The target is a TonB C-terminal domain-containing protein from Oxalobacteraceae, and the sequence used may be a single domain of it.

Target sequence: MERTPPRTPAAIQLAANIDAYKSLAAQQIMAANGAYTFNGRLPPLLPAIVVLDLSVGPDGELKSVRVHRSRDSEASAAALAAVRRVQELFPPAAHLMHRHARTFDFSETFLFNEQYRFQLRTLSGPQ

Starting binder, a 118-residue nanobody: QVQLQESGGGLVQAGGSLRLSCAASGTTVSDEHFGWYRQAPGKEREFVATIYWIGLTQYADSVKGRFTISRDNAKNTVYLQMNSLKPEDTAVYYCAVADFFSPEWQYWGQGTQVTVSS

In silico complex, binder last:
Amino acid sequence: MERTPPRTPAAIQLAANIDAYKSLAAQQIMAANGAYTFNGRLPPLLPAIVVLDLSVGPDGELKSVRVHRSRDSEASAAALAAVRRVQELFPPAAHLMHRHARTFDFSETFLFNEQYRFQLRTLSGPQ
Amino acid sequence: QVQLQESGGGLVQAGGSLRLSCAASGTTVSDEHFGWYRQAPGKEREFVATIYWIGLTQYADSVKGRFTISRDNAKNTVYLQMNSLKPEDTAVYYCAVADFFSPEWQYWGQGTQVTVSS
């Protein structure tokens, strides 16, 4: 039996749109994973890329996280663990949800270097 | 088995544009990582751009905003659109492919010459 404490609310600012929501969620993931990230430019060839699908409730409770696409099982495990390290609720989502939806669904892409440290695509866009 | 054929190089005046093509066989461009590298005489091979299997792109600082890597899955071809060309872009341009797990580029094309006159 896992004894996981309840998630506490984050300091709340409502996201204006889906892109802002994903940015806030990505920032929470980065904040929970300081030892597992890297800074600076992406290397010319990334050793692993993992796409996760996340579902949250109207109040930001993580309902599920699943690997959507990956070719590296170690990176997949690291990405799932990184999302699960977030101790706070994700941002409130009710105002962005369609009527009758039970979850707000979004994806995030983990970009791993050779040391299995990551950046998130939402915060590391190509320029 | 994997073969990469570059085309589209040539002589162009500074400020001009070229589009390089890398036709792939023996692999599927949407399933692997593809890159463009270049090598000027007397210099080491230099990274230009990457497109990853998921569609994410990356560029060397020297080409950001001027070059665009893309792909056409129906033609199994990767492209490098080069705009605002400068004499310092003169080089042989190589296409490369790396599979899912490889930390290294596994196959290279033979290269196509780009010459930018001032």
């Amino acid at each position: 039996m896992e004894r996981t404490p309840p998630r506490t609310p984050a300091a709340i600012q409502l996201a204006a749109n889906i892109d802002a929501y994903k940015s806030l969620a990505a920032q929470q993931i980065m904040a929970a994973n300081g030892a597992y990230t890297f800074n600076g430019r992406l290397p010319p060839l990334l050793p692993a890329i993992v796409v996760l699908d996340l579902s949250v409730g109207p109040d930001g409770e993580l309902k599920s996280v699943r690997v959507h696409r990956s070719r590296d099982s170690e990176a997949s495990a690291a990405a799932l663990a990184a999302v699960r390290r977030v101790q706070e609720l994700f941002p409130p989502a009710a105002h962005l949800m369609h009527r009758h939806a039970r979850t707000f669904d979004f994806s995030e892409t983990f970009l791993f270097n050779e040391q299995y440290r990551f950046q998130l695509r939402t915060l590391s866009g190509p320029q | 088995q994997v073969q990469l054929q570059e085309s589209g190089g040539g002589l162009v005046q500074a400020g001009g544009s070229l589009r390089l093509s890398c036709a792939a066989s023996g692999t599927t461009v949407s399933d692997e990582h593809f890159g463009w590298y270049r090598q000027a005489p007397g210099k080491e091979r230099e990274f230009v751009a990457t497109i990853y299997w998921i569609g994410l792109t990356q560029y060397a600082d020297s080409v950001k905003g001027r070059f665009t890597i893309s792909r056409d899955n129906a033609k199994n071809t990767v492209y490098l659109q080069m705009n605002s060309l400068k004499p310092e872009d003169t080089a042989v341009y190589y296409c490369a492919v790396a599979d899912f797990f490889s930390p290294e580029w596994q196959y290279w094309g033979q290269g196509t010459q780009v010459t930018v006159s001032s």

The site on the target comprised a loop from Arg41 to Pro47, strand residues including Ile49, Val51, Arg69 and Leu111, and polar side chains such as Arg71, Asp72, Glu114, Arg121 and the terminal Gln127. Numbering is sequential along each chain and follows no antibody scheme.

Each mutant was built on the best design so far, the incumbent, and compared with it. All structures and outcomes were computed, and none was tested experimentally.

## Mutant 1: Trp53Lys and Pro103Phe

Binder Trp53 in CDR2 rested against target Arg69, while Pro103 in CDR3 only grazed target Leu45. Carrying Trp53Lys and Pro103Phe, the binder was predicted to bind less readily. It could not be placed reliably on the target. A lysine beside an arginine may have been repelled, but the two mutations were not tested separately.

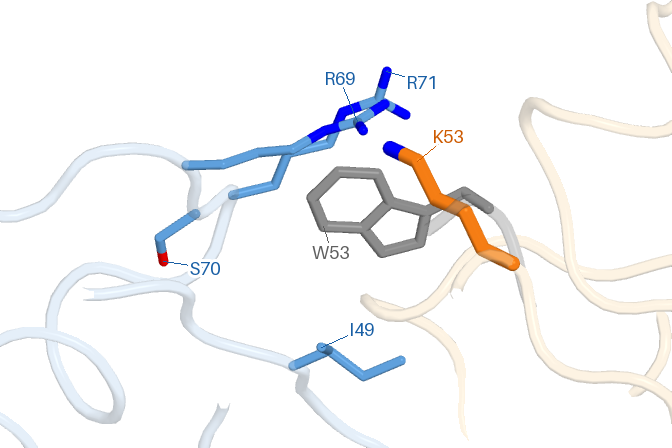
Trp53Lys is shown with target Ile49, Arg69, Ser70 and Arg71, with the old side chain gray, the new one orange and target residues blue. These views use one predicted model apiece and draw its polar contacts as dashes; only those that persist from model to model count as bonds in the text.

## Mutant 2: Leu56Pro

Leu56 in CDR2 lay against target Leu111 and Arg121. With Leu56Pro in place, predicted binding fell. No dependable pose emerged, but proline plausibly lacked the reach to cover this patch as leucine had.

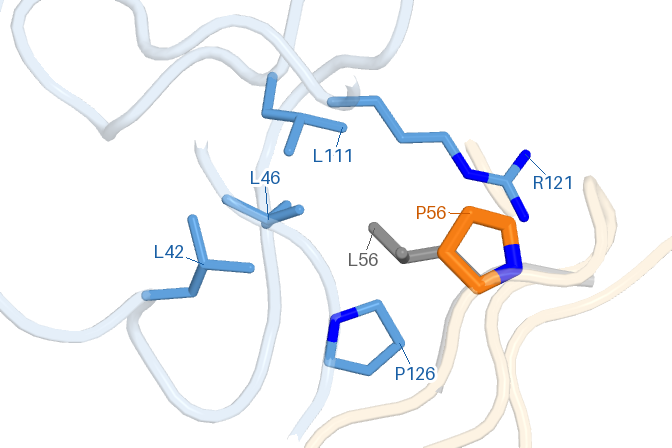
Leu56Pro is overlaid on the earlier design's pose, beside target Leu42, Leu46, Leu111, Arg121 and Pro126.

## Mutant 3: Thr50His

Thr50 in CDR2 hydrogen-bonded to the backbone of target Pro44. In a word, the prediction for Thr50His was worse. The binding geometry was uncertain, though a histidine ring may have been too bulky so near the target's main chain.

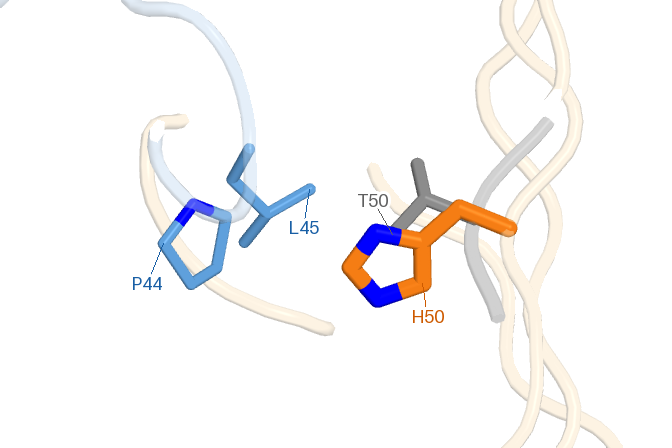
Thr50His is shown with target Pro44 and Leu45.

## Mutant 4: Ile54Gly

Ile54 in CDR2 covered target Ile49 and Val51. The modelled complex with the Ile54Gly variant held less tightly than the incumbent's, so the starting design remained. The variant had no trustworthy pose. Glycine probably gave up hydrophobic contact and loosened the loop.

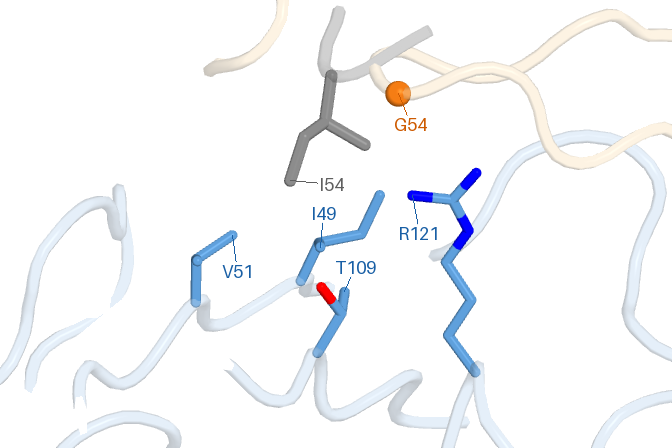
Ile54Gly is shown with target Ile49, Val51, Thr109 and Arg121.

## Mutant 5: Tyr59Pro

Tyr59 in CDR2 leaned on target Gln127. Tyr59Pro in the binder greatly strengthened predicted binding, and this mutant became the incumbent.

The backbone of Pro59 accepted a hydrogen bond from target Arg41. Binder His33 gained one to the backbone of target Leu46, while binder Thr50 and Trp53 settled against target Pro44 and Ile49, respectively. Binder Tyr52 and Gln58 lost some hydrogen bonds to the target loop. Proline restricts the main chain, and it may have reseated CDR2 as a whole.

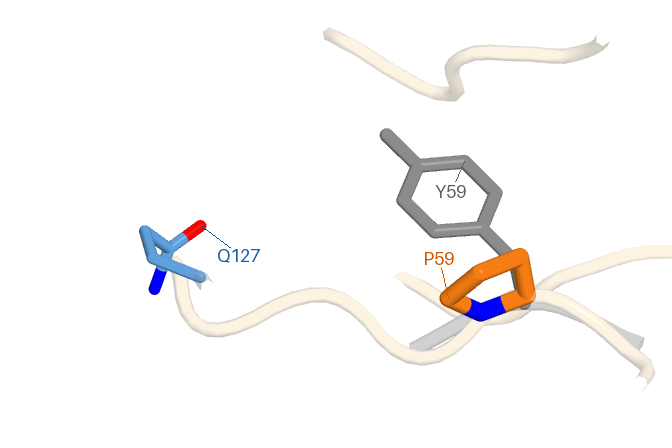
Tyr59Pro is shown with target Gln127.

## Mutant 6: Phe100Gln

Phe100 in CDR3 lay against target Arg71. When Phe100Gln was made, computed binding went down. Glutamine still touched that arginine, and binder Tyr52 regained a hydrogen bond to the backbone of target Pro44, but the new packing by binder Thr50 and Trp53 disappeared. That loss, or the removal of an aromatic ring beside a cation, may have been the cost.

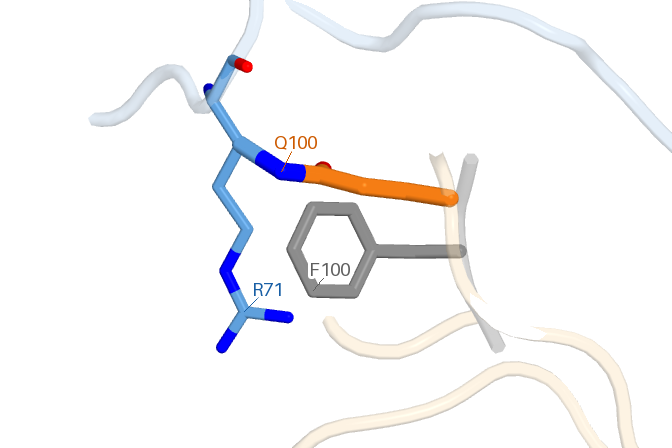
Phe100Gln is shown with target Arg71.

## Mutant 7: Leu56Arg

Binder Leu56 contacted target Leu111 and Arg121. Bearing Leu56Arg, the binder was predicted to bind far less readily. Its position on the target was unresolved, but a positive charge would probably suit neither a hydrophobic leucine nor another arginine.

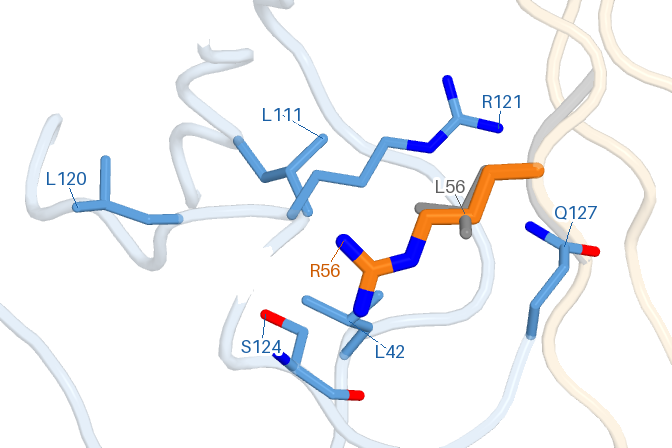
Leu56Arg is overlaid on the earlier design's pose, beside target Leu42, Leu111, Leu120, Arg121, Ser124 and Gln127.

## Mutant 8: Phe100Gln and Pro103Arg

In CDR3, Phe100 met target Arg71 and Pro103 scarcely reached target Leu45. With Phe100Gln and Pro103Arg in place, predicted binding rose, and both were carried forward.

Gln100 kept the contact with target Arg71, and Arg103 lay against target Pro47. Because Phe100Gln alone had lost to the same incumbent, the gain pointed to the arginine, at least alongside Gln100. Its long side chain presumably reached surface that proline could not.

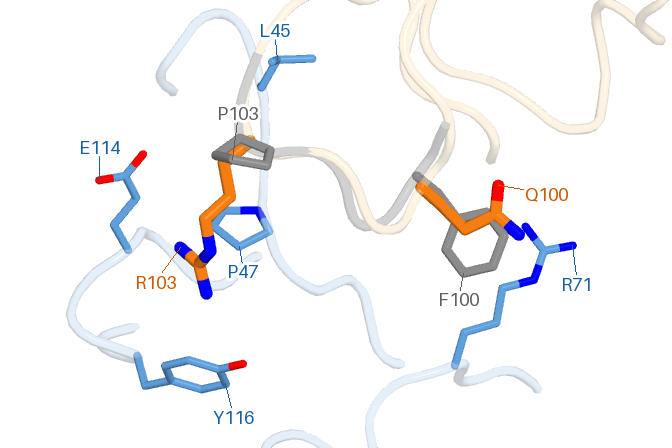
Phe100Gln and Pro103Arg are shown with target Leu45, Pro47, Arg71, Glu114 and Tyr116.

## Mutant 9: Thr50Val and Ile54Thr

Binder Thr50 touched target Pro44 and hydrogen-bonded to its backbone, while binder Ile54 sat on target Ile49. The computed verdict on Thr50Val with Ile54Thr was, in a word, worse.

Val50, lacking a hydroxyl, lost the hydrogen bond and most of the contact. Thr54 stayed on target Ile49 and added a backbone hydrogen bond to target Arg69. Among other shifts, binder Arg103 gained a salt bridge to target Glu114, while binder His33 and Tyr52 lost contacts on the target loop. A poorer grip there may have outweighed the gains, though neither mutation could be singled out.

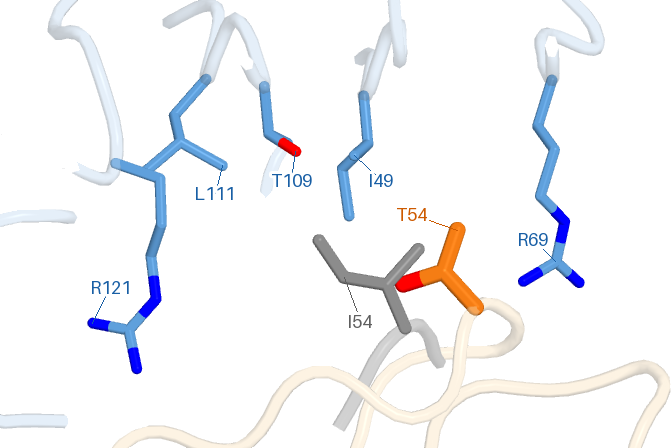
Ile54Thr is shown with target Ile49, Arg69, Thr109, Leu111 and Arg121.

## Mutant 10: Pro59Tyr

Binder Pro59 hydrogen-bonded through its backbone to target Arg41. The complex with the Pro59Tyr revertant was predicted to be far less tight than the incumbent's.

Tyrosine kept that bond and touched target Gln127, so the bond alone could not explain proline's advantage. Binder Tyr52 and Gln58 recovered their original hydrogen bonds, while His33 lost its bond and Thr50 its packing. This supported the idea that proline acted through the seating of other binder residues.

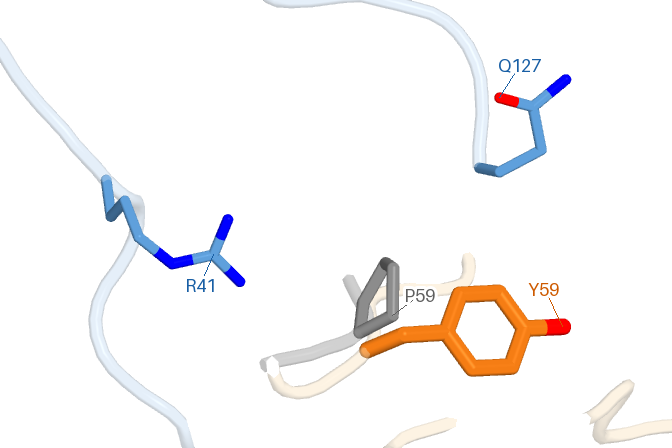
Pro59Tyr is shown with target Arg41 and Gln127.

## Mutant 11: Leu56Trp and Thr57Asn

Binder Leu56 touched target Leu111, Arg121 and Gln127, and its neighbor Thr57 brushed that same glutamine. Leu56Trp and Thr57Asn together sharply weakened modelled binding.

Trp56 still met target Leu111 and Arg121, and Asn57 grazed target Pro126. Binder Arg103 paired with target Glu114, but binder Tyr52 and Phe101 came away from target Leu42 and Arg71, respectively. The large indole may have displaced the binder, although the asparagine could also have contributed.

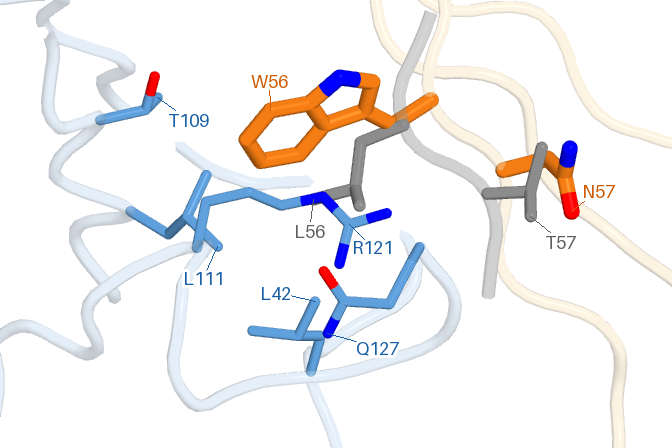
Leu56Trp and Thr57Asn are shown with target Leu42, Thr109, Leu111, Arg121 and Gln127.

## Mutant 12: Ile54Val and Gln58Asn

Binder Ile54 rested on target Ile49, while Gln58, also in CDR2, hydrogen-bonded to target Arg41 and touched target Leu42. When Ile54Val and Gln58Asn were made, predicted binding went up, giving a new incumbent.

Val54 held on to target Ile49 and gained a backbone hydrogen bond to target Arg121. Asn58 bonded to target Arg41 and the backbone of Leu42, which lost its contact with binder Tyr52. Trimming a carbon from each side chain may have allowed a closer approach, with the credit belonging to the pair.

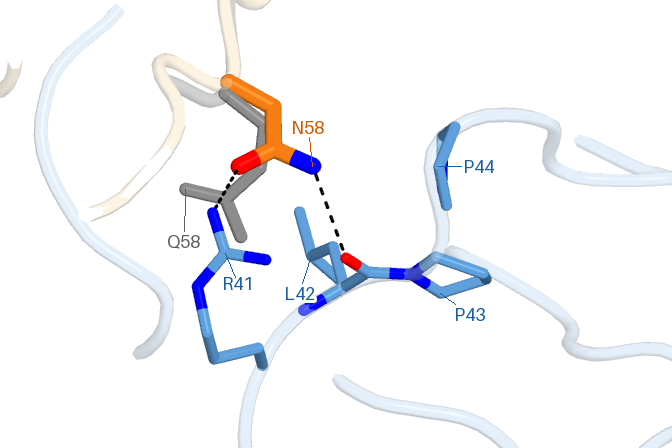
Gln58Asn is shown with target Arg41, Leu42, Pro43 and Pro44.

## Mutant 13: Leu56Pro and Glu104Asp

Binder Leu56 spanned target Leu111 and Arg121, whereas Glu104 in CDR3 hardly met target Leu45. Given Leu56Pro and Glu104Asp, the binder was expected to bind much less readily.

Pro56 no longer reached target Leu111, and binder Val54 lost its hydrogen bond to target Arg121. Asp104 remained peripheral. Proline was the likelier cause, having already fared worse on its own in the starting design.

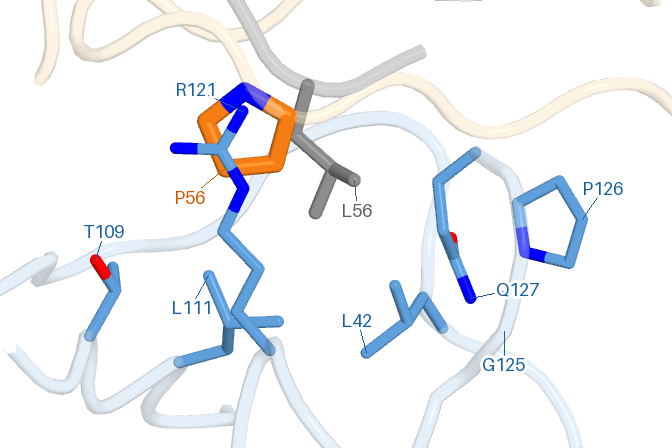
Leu56Pro is shown with target Leu42, Thr109, Leu111, Arg121, Gly125, Pro126 and Gln127.

## Mutant 14: Val54Ile and Pro59Tyr

Binder Val54 touched target Ile49, and the backbones of Val54 and Pro59 bonded to target Arg121 and Arg41, respectively. With Val54Ile and Pro59Tyr in place, computed binding fell.

Tyr59 kept its backbone bond, but Ile54 did not. Binder Asp61 stopped packing against target Arg41, and binder Lys64, though now bonded to target Gln127, brought a like charge close to that arginine. Either reversion could have contributed.

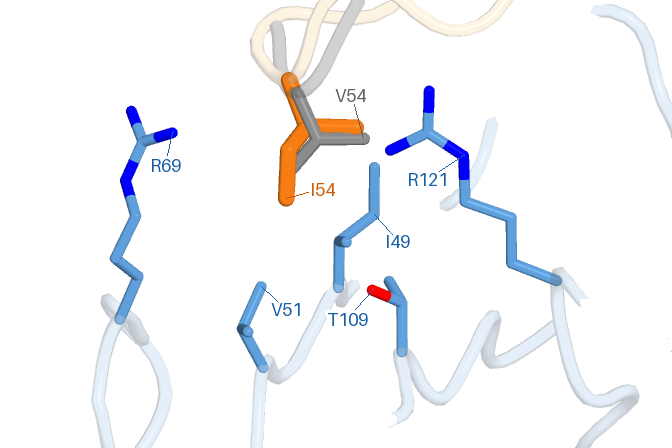
Val54Ile is shown with target Ile49, Val51, Arg69, Thr109 and Arg121.

## Mutant 15: Gly55Glu

Gly55 in CDR2 made only glancing contact with target Arg121. One word summed up the prediction for Gly55Glu: worse. Glutamate formed no salt bridge with that arginine, and binder Pro59 gained contact with target Gln127. The contacts did not explain the loss; perhaps the turn needed glycine's backbone freedom.

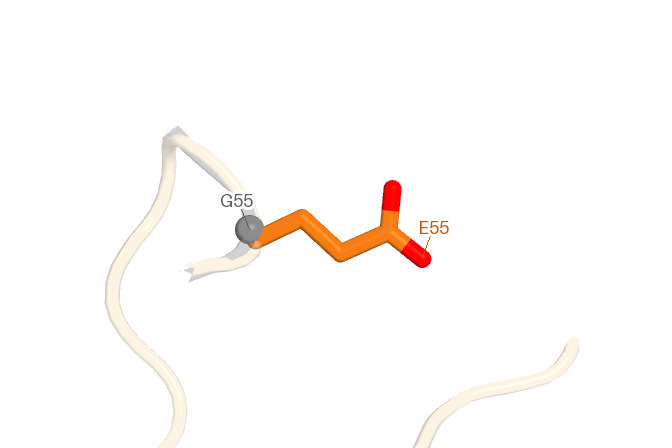
Gly55Glu is shown with no target residue near enough to be drawn.

## Mutant 16: Tyr52His and Gly55Met

Tyr52 in CDR2 hydrogen-bonded to the backbone of target Pro43 and nestled among target Leu45, Leu46 and Ile49. Binder Gly55 skimmed target Arg121. The modelled complex with the Tyr52His and Gly55Met variant was far less tight than the incumbent's.

His52 bonded to the backbone of target Leu46, while binder His33 ceased to, and it reached neither Pro43 nor Leu45 on the target. Met55 added little contact. The smaller ring, the loss of glycine or both may have been responsible.

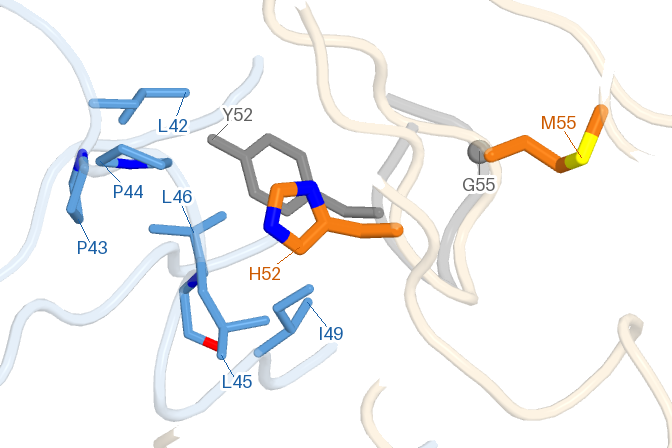
Tyr52His and Gly55Met are shown with target Leu42, Pro43, Pro44, Leu45, Leu46 and Ile49.

## Mutant 17: Phe101Gln

Phe101 in CDR3 lay against target Arg71. Phe101Gln strengthened predicted binding and was carried forward.

Gln101 hydrogen-bonded to target Asp72 and the backbone of target Arg71. Across the interface, binder Asn58, Pro59 and Lys64 gained contacts with target Gln127. The amide probably suited this polar edge by satisfying groups that a phenyl ring could only cover.

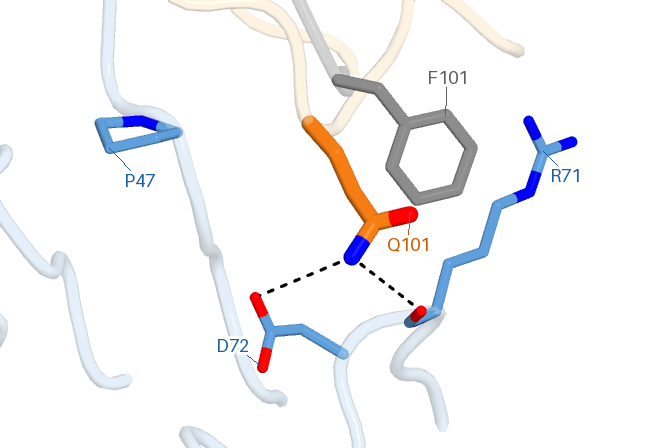
Phe101Gln is shown with target Pro47, Arg71 and Asp72.

## Mutant 18: Asp31Asn

Asp31 in CDR1 had originally formed a salt bridge with target Arg71, but by now only brushed it. When Asp31Asn was made, predicted binding stayed about level, and the incumbent was retained. Asn31 lightly touched target Arg69 and Arg71, suggesting that charge mattered little at this now marginal position.

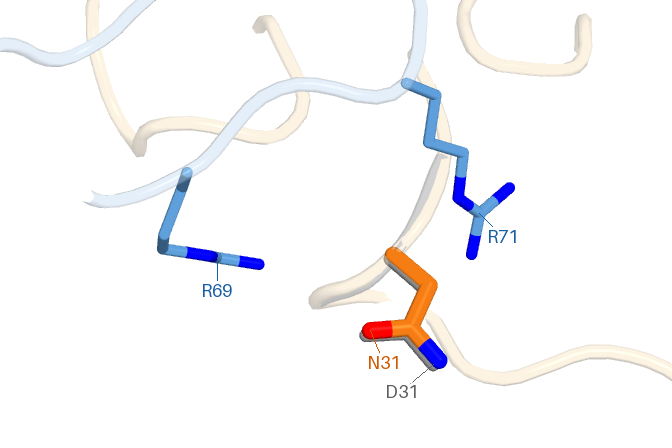
Asp31Asn is shown with target Arg69 and Arg71.

## The resulting design

The best design was mutant 17, which combined Ile54Val, Gln58Asn, Tyr59Pro, Phe100Gln, Phe101Gln and Pro103Arg. It was predicted to bind far better than the start, with a confidently modelled interface.

Final sequence: QVQLQESGGGLVQAGGSLRLSCAASGTTVSDEHFGWYRQAPGKEREFVATIYWVGLTNPADSVKGRFTISRDNAKNTVYLQMNSLKPEDTAVYYCAVADQQSREWQYWGQGTQVTVSS

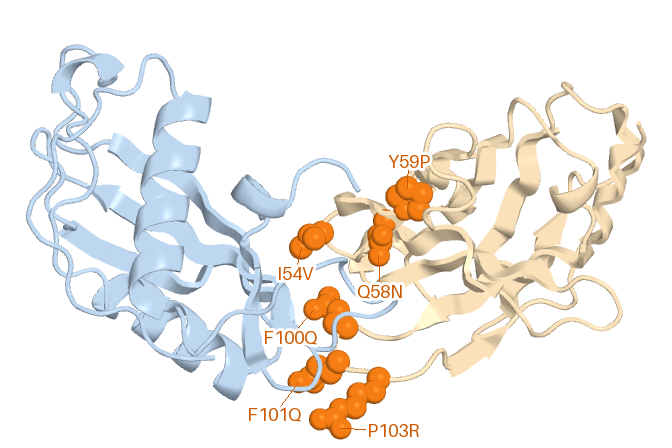
The whole final complex is shown with the target pale blue, the binder pale orange and side chains that differ from the start as orange spheres.

## What the target wants from a binder

The predictions favored a CDR2 fitted closely to the target's Arg41 to Pro47 loop and nearby strands. On the binder, that meant a small hydroxyl side chain at 50, tyrosine at 52, tryptophan at 53 and leucine at 56, although 52 and 53 were only changed alongside other positions. A compact hydrophobic valine at 54 and a short amide at 58 were favored as a pair. Proline at 59 gave the clearest gain, probably by shaping the backbone.

In CDR3, the predictions favored a hydrogen-bonding glutamine at 101, facing target Arg71 and Asp72, and a long arginine at 103, which ended against target Glu114. Glutamine at 100 was retained only with that arginine. Binder His33, Ala98 and Trp105 covered target Leu45, and binder Glu32 and Asp61 formed salt bridges with target Arg71 and Arg41, respectively, but none of these was varied.

The predictions disfavored proline or arginine at binder position 56, and possibly tryptophan there too. They also went against histidine at 50, removing the side chain at 54, replacing Gly55 and returning to tyrosine at 59.